# Side-chain changes in a nanobody designed against a RatA family toxin

The surface covered by the nanobody ran across a helical region, neighbouring strands and their loops, mixing charged side chains with hydrophobic ones. It belonged to a bacterial RatA family toxin of the type II toxin-antitoxin systems. All structures and binding effects described here were computed rather than measured, and may be mistaken.

Target sequence: MQHSDSKHLPYSCRQWFTLVADIESYPAFLPGWSSARILQSDGSRLQVEQQLRLGPLDLRFHSTAQLENCTRILITSNDGPFRNMTIDWRFAPLPEDHCQVSVEITLALRAGLLKRPLEQALGHSSGQLLRLFEQRAHALYSVR

Starting nanobody: EVQLVESGGGLVQAGGSLRLSCVASGITIEYLRMAWYRQPPGNERDWVATIFIDLIKYADSVKGRFTVSRDNAKNTLYLQMNSLEPEDTATYYCWDKLRDIWGQGTLVTVSS

This is the structural model for those sequences.
């Protein structure tokens, strides 16, 4: 599976980068996330443990997030349900302190029955992932 | 050999201000979740504020009076404390959540 989405959004790229990098907050606003913990940090590289509850399935995996200040967050995993997972976030500045937020998701799964639940949780088929992050950004950054 | 070293504490009259510093060595703090805590005399440690990149949260008791900031070039976390009250008297600690490492603390005494 490979999917991409891109939107021109309000708020700065620094604000979007911070929101996406705050992986431990994902359970608060992403459906299906039951936990997320940063286990290790080595400068700009994070080791993360996450759990997903997808119907009757509980899936746990580890990932590495590489942070490139305000421009990119690259998340990779070959653990748990993922033979290979890549989530590549990119942030490009726009006028009026807005940001073009892009995400590319590539998944190779160990079991075919996991494909549909994971595709729905990541929102690739409906563009729901960016929409959830946009709603979260309004909650965090919209004053008044 | 990761170390956090707080400084800037002292005696101040109510209504006054202090700026605390937490200098980190052995780690880079830019992408870390860090916090300020305080321990009033004879009491347990209380959470004051948390910072992660540009996301900052404050305890209700200090909102509007305290400000957290970070200088990545100096690898230093700050706590600006304004409008100090005697109830703010405590030893103030900075904390690295990931490694569960605390500084030695810096004492703030607010007199009436």
């Amino acid at each position: 599976m490979q999917h991409s989405d891109s939107k021109h959004l309000p708020y700065s790229c620094r604000q979007w980068f911070t929101l996406v990098a705050d992986i431990e907050s994902y359970p608060a606003f992403l459906p299906g996330w039951s936990s997320a913990r940063i286990l290790q940090s080595d400068g700009s590289r994070l080791q993360v443990e996450q759990q997903l509850r997808l119907g009757p399935l509980d899936l746990r995996f580890h990932s590495t997030a590489q942070l490139e200040n305000c421009t990119r967050i690259l998340i990779t995993s070959n653990d748990g349900p993922f033979r290979n997972m890549t989530i590549d976030w990119r942030f490009a500045p726009l006028p009026e302190d807005h940001c073009q937020v892009s995400v590319e998701i590539t998944l190779a799964l160990r079991a075919g029955l996991l494909k549909r639940p994971l595709e729905q949780a990541l929102g690739h088929s409906s563009g729901q992932l960016l929409r959830l992050f946009e709603q979260r950004a309004h909650a965090l950054y919209s004053v008044r | 050999e990761v170390q956090l070293v707080e400084s800037g504490g002292g005696l101040v009259q109510a209504g006054g201000s202090l700026r605390l510093s937490c200098v980190a060595s052995g780690i880079t703090i830019e992408y870390l979740r860090m916090a300020w805590y305080r321990q009033p005399p004879g009491n347990e440690r209380d959470w004051v504020a948390t910072i992660f990149i540009d996301l900052i949260k404050y305890a209700d008791s200090v909102k509007g009076r305290f400000t957290v900031s970070r200088d990545n070039a100096k690898n230093t976390l700050y706590l600006q404390m304004n409008s100090l009250e005697p109830e703010d008297t405590a030893t103030y600690y900075c904390w690295d959540k990931l490694r569960d490492i605390w500084g030695q603390g810096t004492l703030v005494t607010v007199s009436s």

Residues were numbered sequentially along each chain, not by an antibody scheme. Each variant was built on and compared with the parent, the best design up to that point.

## 1. Positions 55 and 98

With tyrosine in place of Leu55 and isoleucine in place of Leu98, the first variant underperformed in silico. In CDR2, Leu55 had rested against the target's Thr18 and Asp22, while Leu98 in CDR3 lay along its strand from Leu39 to Ser41. No reliable pose emerged, so neither added bulk nor altered branching could be singled out.

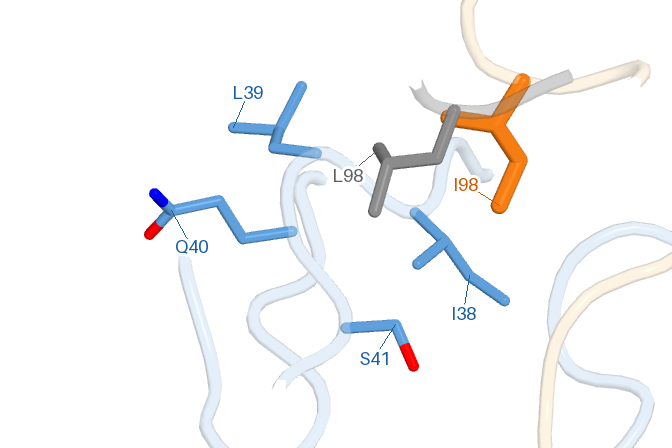
Isoleucine (orange) in place of Leu98 (gray), with target residues Ile38 to Ser41 (blue). The close-ups each come from a single predicted structure, whose polar contacts are dashed; the text counts only contacts that most of the models share.

## 2. Position 33

Phenylalanine in place of Arg33 was predicted to impair binding severely. This CDR1 arginine had formed salt bridges with the target's Asp22 and Glu24. The variant could not be placed with confidence, but a neutral ring presumably left these carboxylates without their partner.

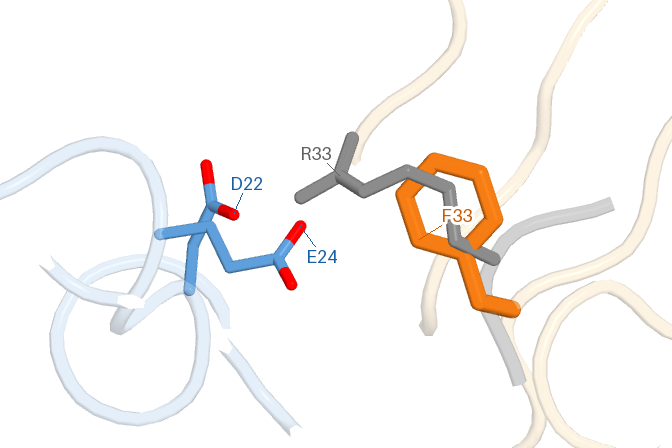
Phenylalanine in place of Arg33, with the target's Asp22 and Glu24.

## 3. Positions 31 and 52

Phenylalanine in place of Tyr31, together with glutamine in place of Phe52, scored far below the parent. Tyr31 in CDR1 had packed against the target's Phe17, Ser44 and Leu67, and Phe52 in CDR2 against its Ala21 and Asp22. One site lost a hydroxyl and the other a ring, and the uncertain pose did not show which mattered.

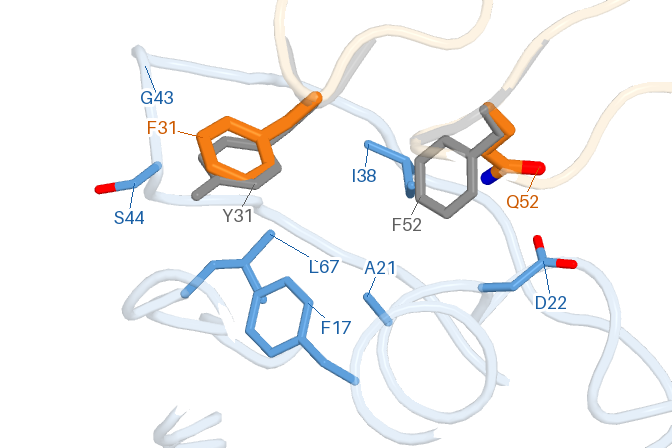
Phenylalanine in place of Tyr31 and glutamine in place of Phe52, overlaid on the parent's pose near the target's Phe17, Ala21, Asp22 and Leu67.

## 4. Positions 31 and 52

Predicted binding was much weaker with aspartate in place of Tyr31 and leucine in place of Phe52. Both rings were gone, and no dependable pose resulted. A carboxylate would be expected to suit the target's hydrophobic Phe17 and Leu67 poorly, although its effect was not isolated.

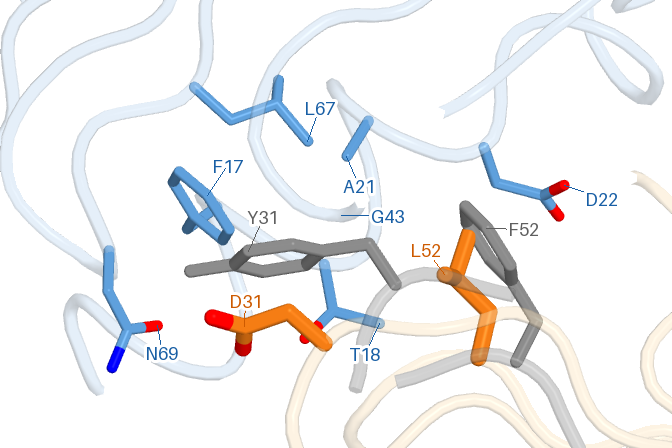
Aspartate in place of Tyr31 and leucine in place of Phe52, near the target's Phe17, Ala21, Asp22 and Leu67.

## 5. Positions 31 and 52

Phenylalanine in place of Tyr31, paired with tyrosine in place of Phe52, was disfavored by the calculation. This merely moved a hydroxyl from one ring to the other, yet the pose became uncertain. Aromatic character alone was apparently insufficient at one or both sites.

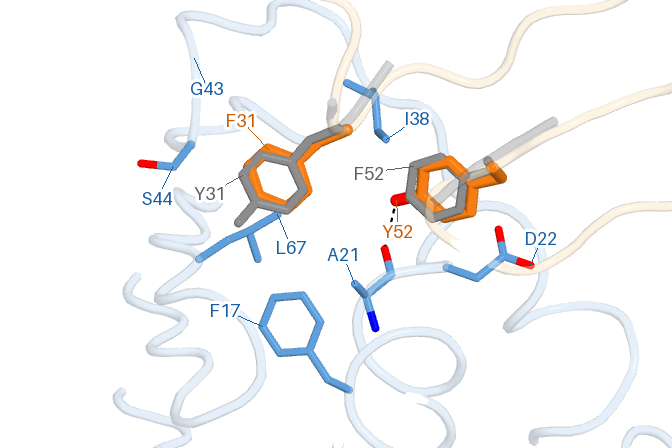
Phenylalanine in place of Tyr31 and tyrosine in place of Phe52, near the target's Phe17, Ala21, Ser44 and Leu67.

## 6. Position 31

Leucine in place of Tyr31 scored below the parent. Although no convincing pose was obtained, this single change suggested that hydrophobicity could not replace tyrosine's shape and hydroxyl beside the target's Phe17, Ser44 and Leu67.

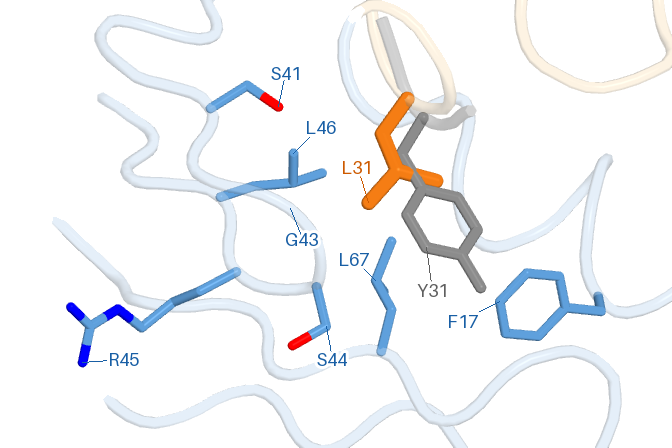
Leucine in place of Tyr31, with the target's Phe17, Ser44, Leu46 and Leu67.

## 7. Positions 54 and 99

Serine in place of Asp54, with histidine in place of Arg99, outperformed the starting design in silico. In CDR2, Ser54 gave up aspartate's salt bridge to the target's Arg14 but stayed against that residue, and hydrogen-bonded to Thr18 through both side chain and backbone. In CDR3, His99 made no steady contact, whereas arginine had bonded to the backbone of the target's Ser41.

Elsewhere, the binder's Ile53 reached the target's Phe17, while Arg33 lost its bridge to Glu24 and Leu55 left Asp22. The new interactions along the helix may have outweighed these losses. Both changes were carried forward, their contributions unresolved.

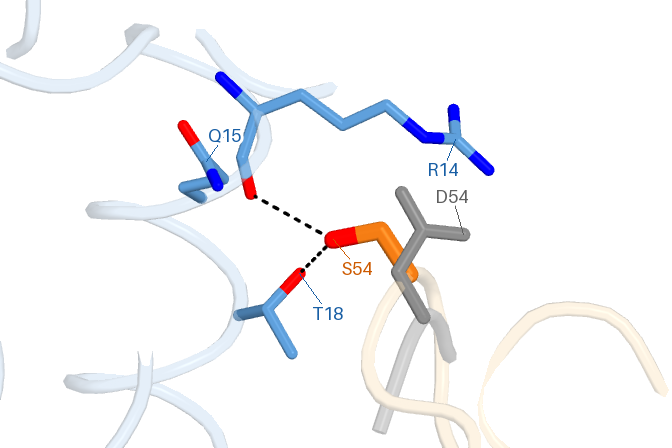
Serine in place of Asp54, with the target's Arg14, Gln15 and Thr18.

## 8. Position 54

Glutamate in place of Ser54 left predicted binding essentially unchanged. It restored a salt bridge with the target's Arg14, packed against Thr18 and kept the backbone hydrogen bond, but lacked serine's side-chain bond. The exchange seemed roughly even, and serine stayed.

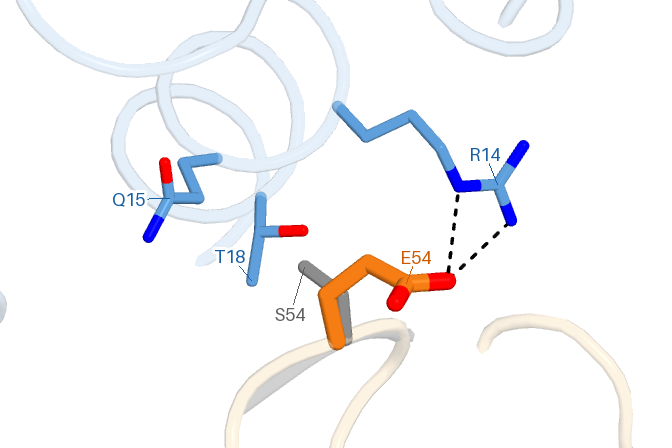
Glutamate in place of Ser54, with the target's Arg14, Gln15 and Thr18.

## 9. Position 52

With isoleucine in place of Phe52, predicted binding fell sharply. The ring had covered the target's Thr18, Ala21 and Asp22, whereas isoleucine reached only Asp22. The smaller, branched side chain probably could not span this helical surface.

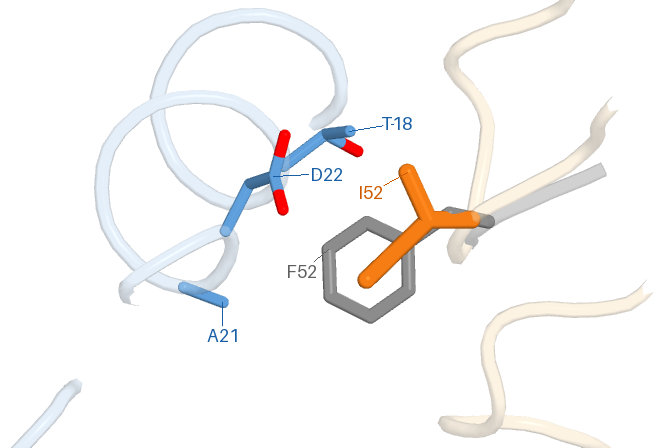
Isoleucine in place of Phe52, with the target's Thr18, Ala21 and Asp22.

## 10. Position 54

Tryptophan in place of Ser54 was predicted to improve binding, and this variant became the parent. It gave up the hydrogen bonds to the target's Thr18 but packed against Arg14, Asn69 and Cys70, and hydrogen-bonded to Asn69. The binder's Glu30 and Tyr31 also engaged Asn69, and its Arg70 no longer lay close to the like-charged Arg14. Broader packing and reduced repulsion could both have contributed.

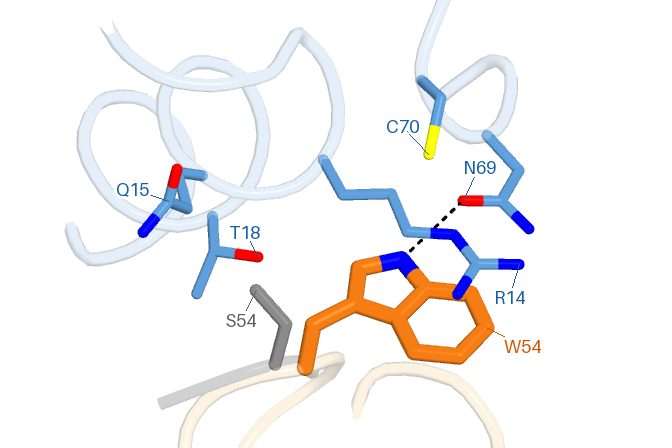
Tryptophan in place of Ser54, with the target's Arg14, Thr18, Asn69 and Cys70.

## 11. Positions 30 and 98

Glutamine in place of Glu30, combined with serine in place of Leu98, was favored by the calculation, and both were retained. Gln30 in CDR1 only grazed the target's Asn69, where glutamate had made a hydrogen bond. Ser98 traded leucine's packing on Ile38, Gln40 and Ser41 for a hydrogen bond to Glu24.

The binder's Tyr31 and Trp54 also lost their bonds to Asn69, but Thr28 in CDR1 gained backbone hydrogen bonds with the target's Ser41 and packed against Asp42. This shift toward the strand may have explained the gain, which could be credited to neither change alone.

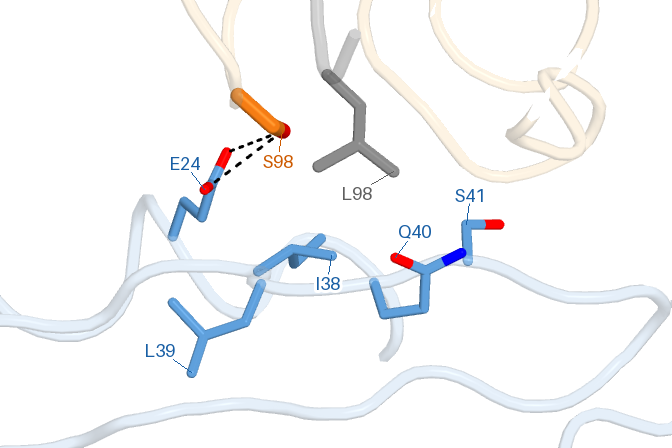
Serine in place of Leu98, with the target's Glu24 and Ile38 to Ser41.

## 12. Positions 28 and 52

The variant with lysine in place of Thr28 and tryptophan in place of Phe52 underperformed heavily in silico. Thr28 had fitted against the target from Ser41 to Gly43, including a hydrogen bond to the Gly43 backbone. Either larger side chain might have disturbed a close fit, but no reliable pose was available to tell.

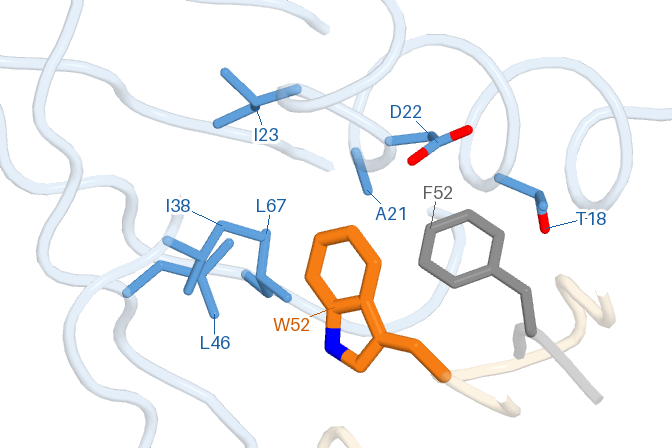
Tryptophan in place of Phe52, with the target's Thr18, Ala21 and Asp22.

## 13. Positions 26 and 31

Proline in place of Gly26, with threonine in place of Tyr31, scored far below the parent. Gly26 had no steady contact, though proline could have constrained CDR1. Threonine was probably too short to reproduce tyrosine's packing on the target's Phe17 and Leu67. The pose was too uncertain to test either explanation.

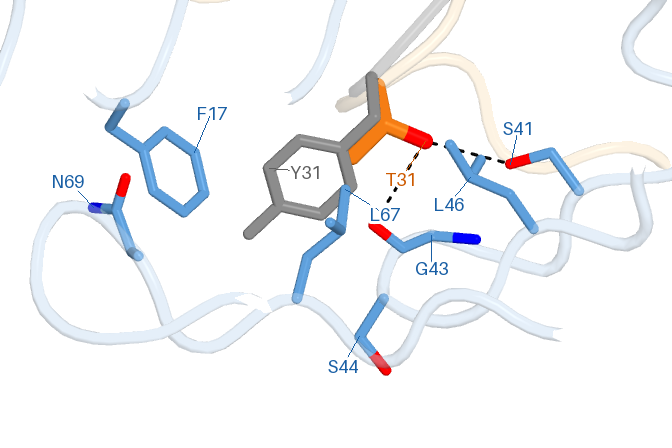
Threonine in place of Tyr31, with the target's Phe17, Ser44 and Leu67.

## 14. Positions 33 and 54

Histidine in place of Arg33 and asparagine in place of Trp54 made predicted binding much weaker, leaving no trustworthy pose. The shorter, mostly neutral histidine was unlikely to preserve the salt bridge to the target's Asp22, and asparagine offered less surface to its Arg14. Both losses may have counted.

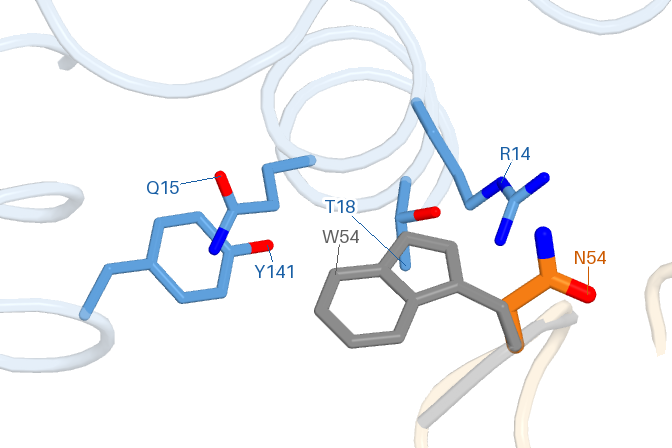
Asparagine in place of Trp54, overlaid on the parent's pose near the target's Arg14, Gln15 and Thr18.

## 15. Positions 31 and 54

Isoleucine in place of Tyr31, alongside tyrosine in place of Trp54, was strongly disfavored by the calculation. Ile31 kept the target's Ser44 and Leu67 and reached Arg45 and Leu46, but lost Phe17. Tyr54 retained Arg14, added packing on Asn69 and Cys70, and hydrogen-bonded to Asn69. These added contacts did not explain the decline, and the loss of Phe17 was only a possible cause.

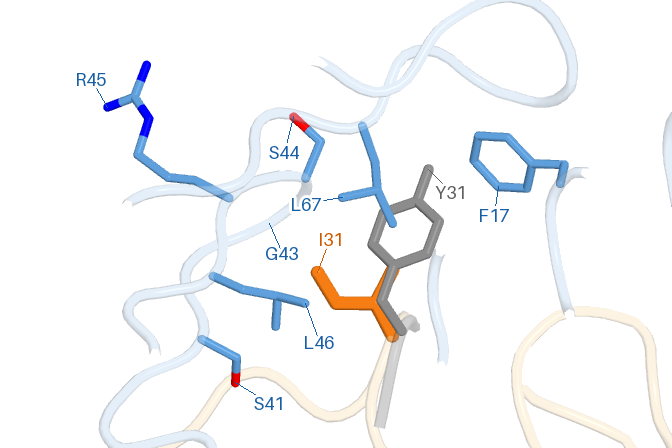
Isoleucine in place of Tyr31, with the target's Phe17, Ser44, Arg45, Leu46 and Leu67.

## 16. Positions 31 and 52

Aspartate in place of Tyr31, with tyrosine in place of Phe52, was predicted to impair binding greatly. The variant lacked a dependable pose. It presumably brought a charge toward the target's Phe17 and Leu67 and a hydroxyl toward the surface around Ala21, and either could have been costly.

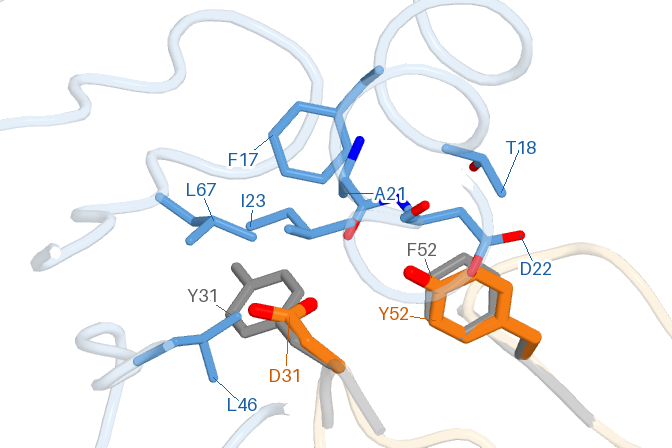
Aspartate in place of Tyr31 and tyrosine in place of Phe52, overlaid on the parent's pose near the target's Phe17, Ala21 and Leu67.

## 17. Positions 53 and 98

With valine in place of Ile53 and lysine in place of Ser98, the variant scored far below the parent. Valine shortened a side chain that had packed against the target's Phe17 and Thr18. Lysine might in principle have paired with Glu24, serine's partner, but no confident placement supported this, and the two effects remained inseparable.

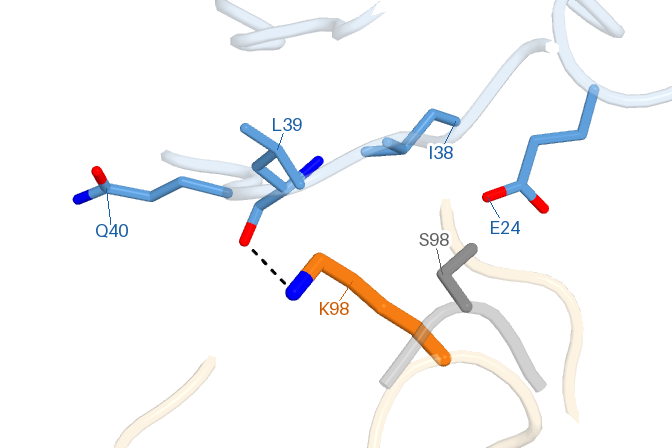
Lysine in place of Ser98, with the target's Glu24, Ile38, Leu39 and Gln40.

## What the predictions favored

Variant 11 was the best design overall. It carried glutamine in place of Glu30, tryptophan in place of Asp54, serine in place of Leu98 and histidine in place of Arg99. Its predicted binding was far stronger than that of the starting design, with moderate confidence in the interface.

Final nanobody: EVQLVESGGGLVQAGGSLRLSCVASGITIQYLRMAWYRQPPGNERDWVATIFIWLIKYADSVKGRFTVSRDNAKNTLYLQMNSLEPEDTATYYCWDKSHDIWGQGTLVTVSS

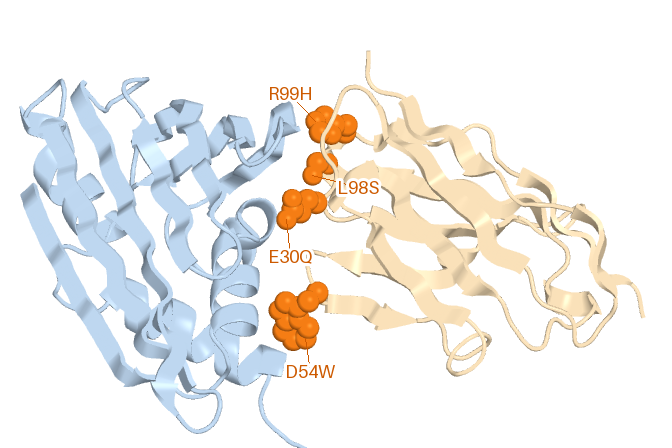
The final complex, with the target pale blue, the binder pale orange and the side chains that differ from the start as orange spheres.

The predictions favored a binder with tyrosine at 31 against the target's Phe17, Ser44 and Leu67, phenylalanine at 52 across Thr18, Ala21 and Asp22, and arginine at 33 paired with Asp22. Single changes supported each choice. Position 54 accepted varied chemistry beside the target's Arg14, with tryptophan preferred to serine and no evident advantage for a negative charge.

Around this core, the binder's Ile53 packed against the helix and Ser98 bonded to the target's Glu24. Thr28, Leu32 and His99 engaged the target's strand and loop from Ile38 to Gly43, partly through backbone hydrogen bonds. These roles were less certain, as none was tested alone.

The calculations argued against exchanging the rings at 31 and 52 for aliphatic side chains, or the charge at 33 for a neutral ring. Even conservative changes at 31 and 52 were disfavored in the combinations tried.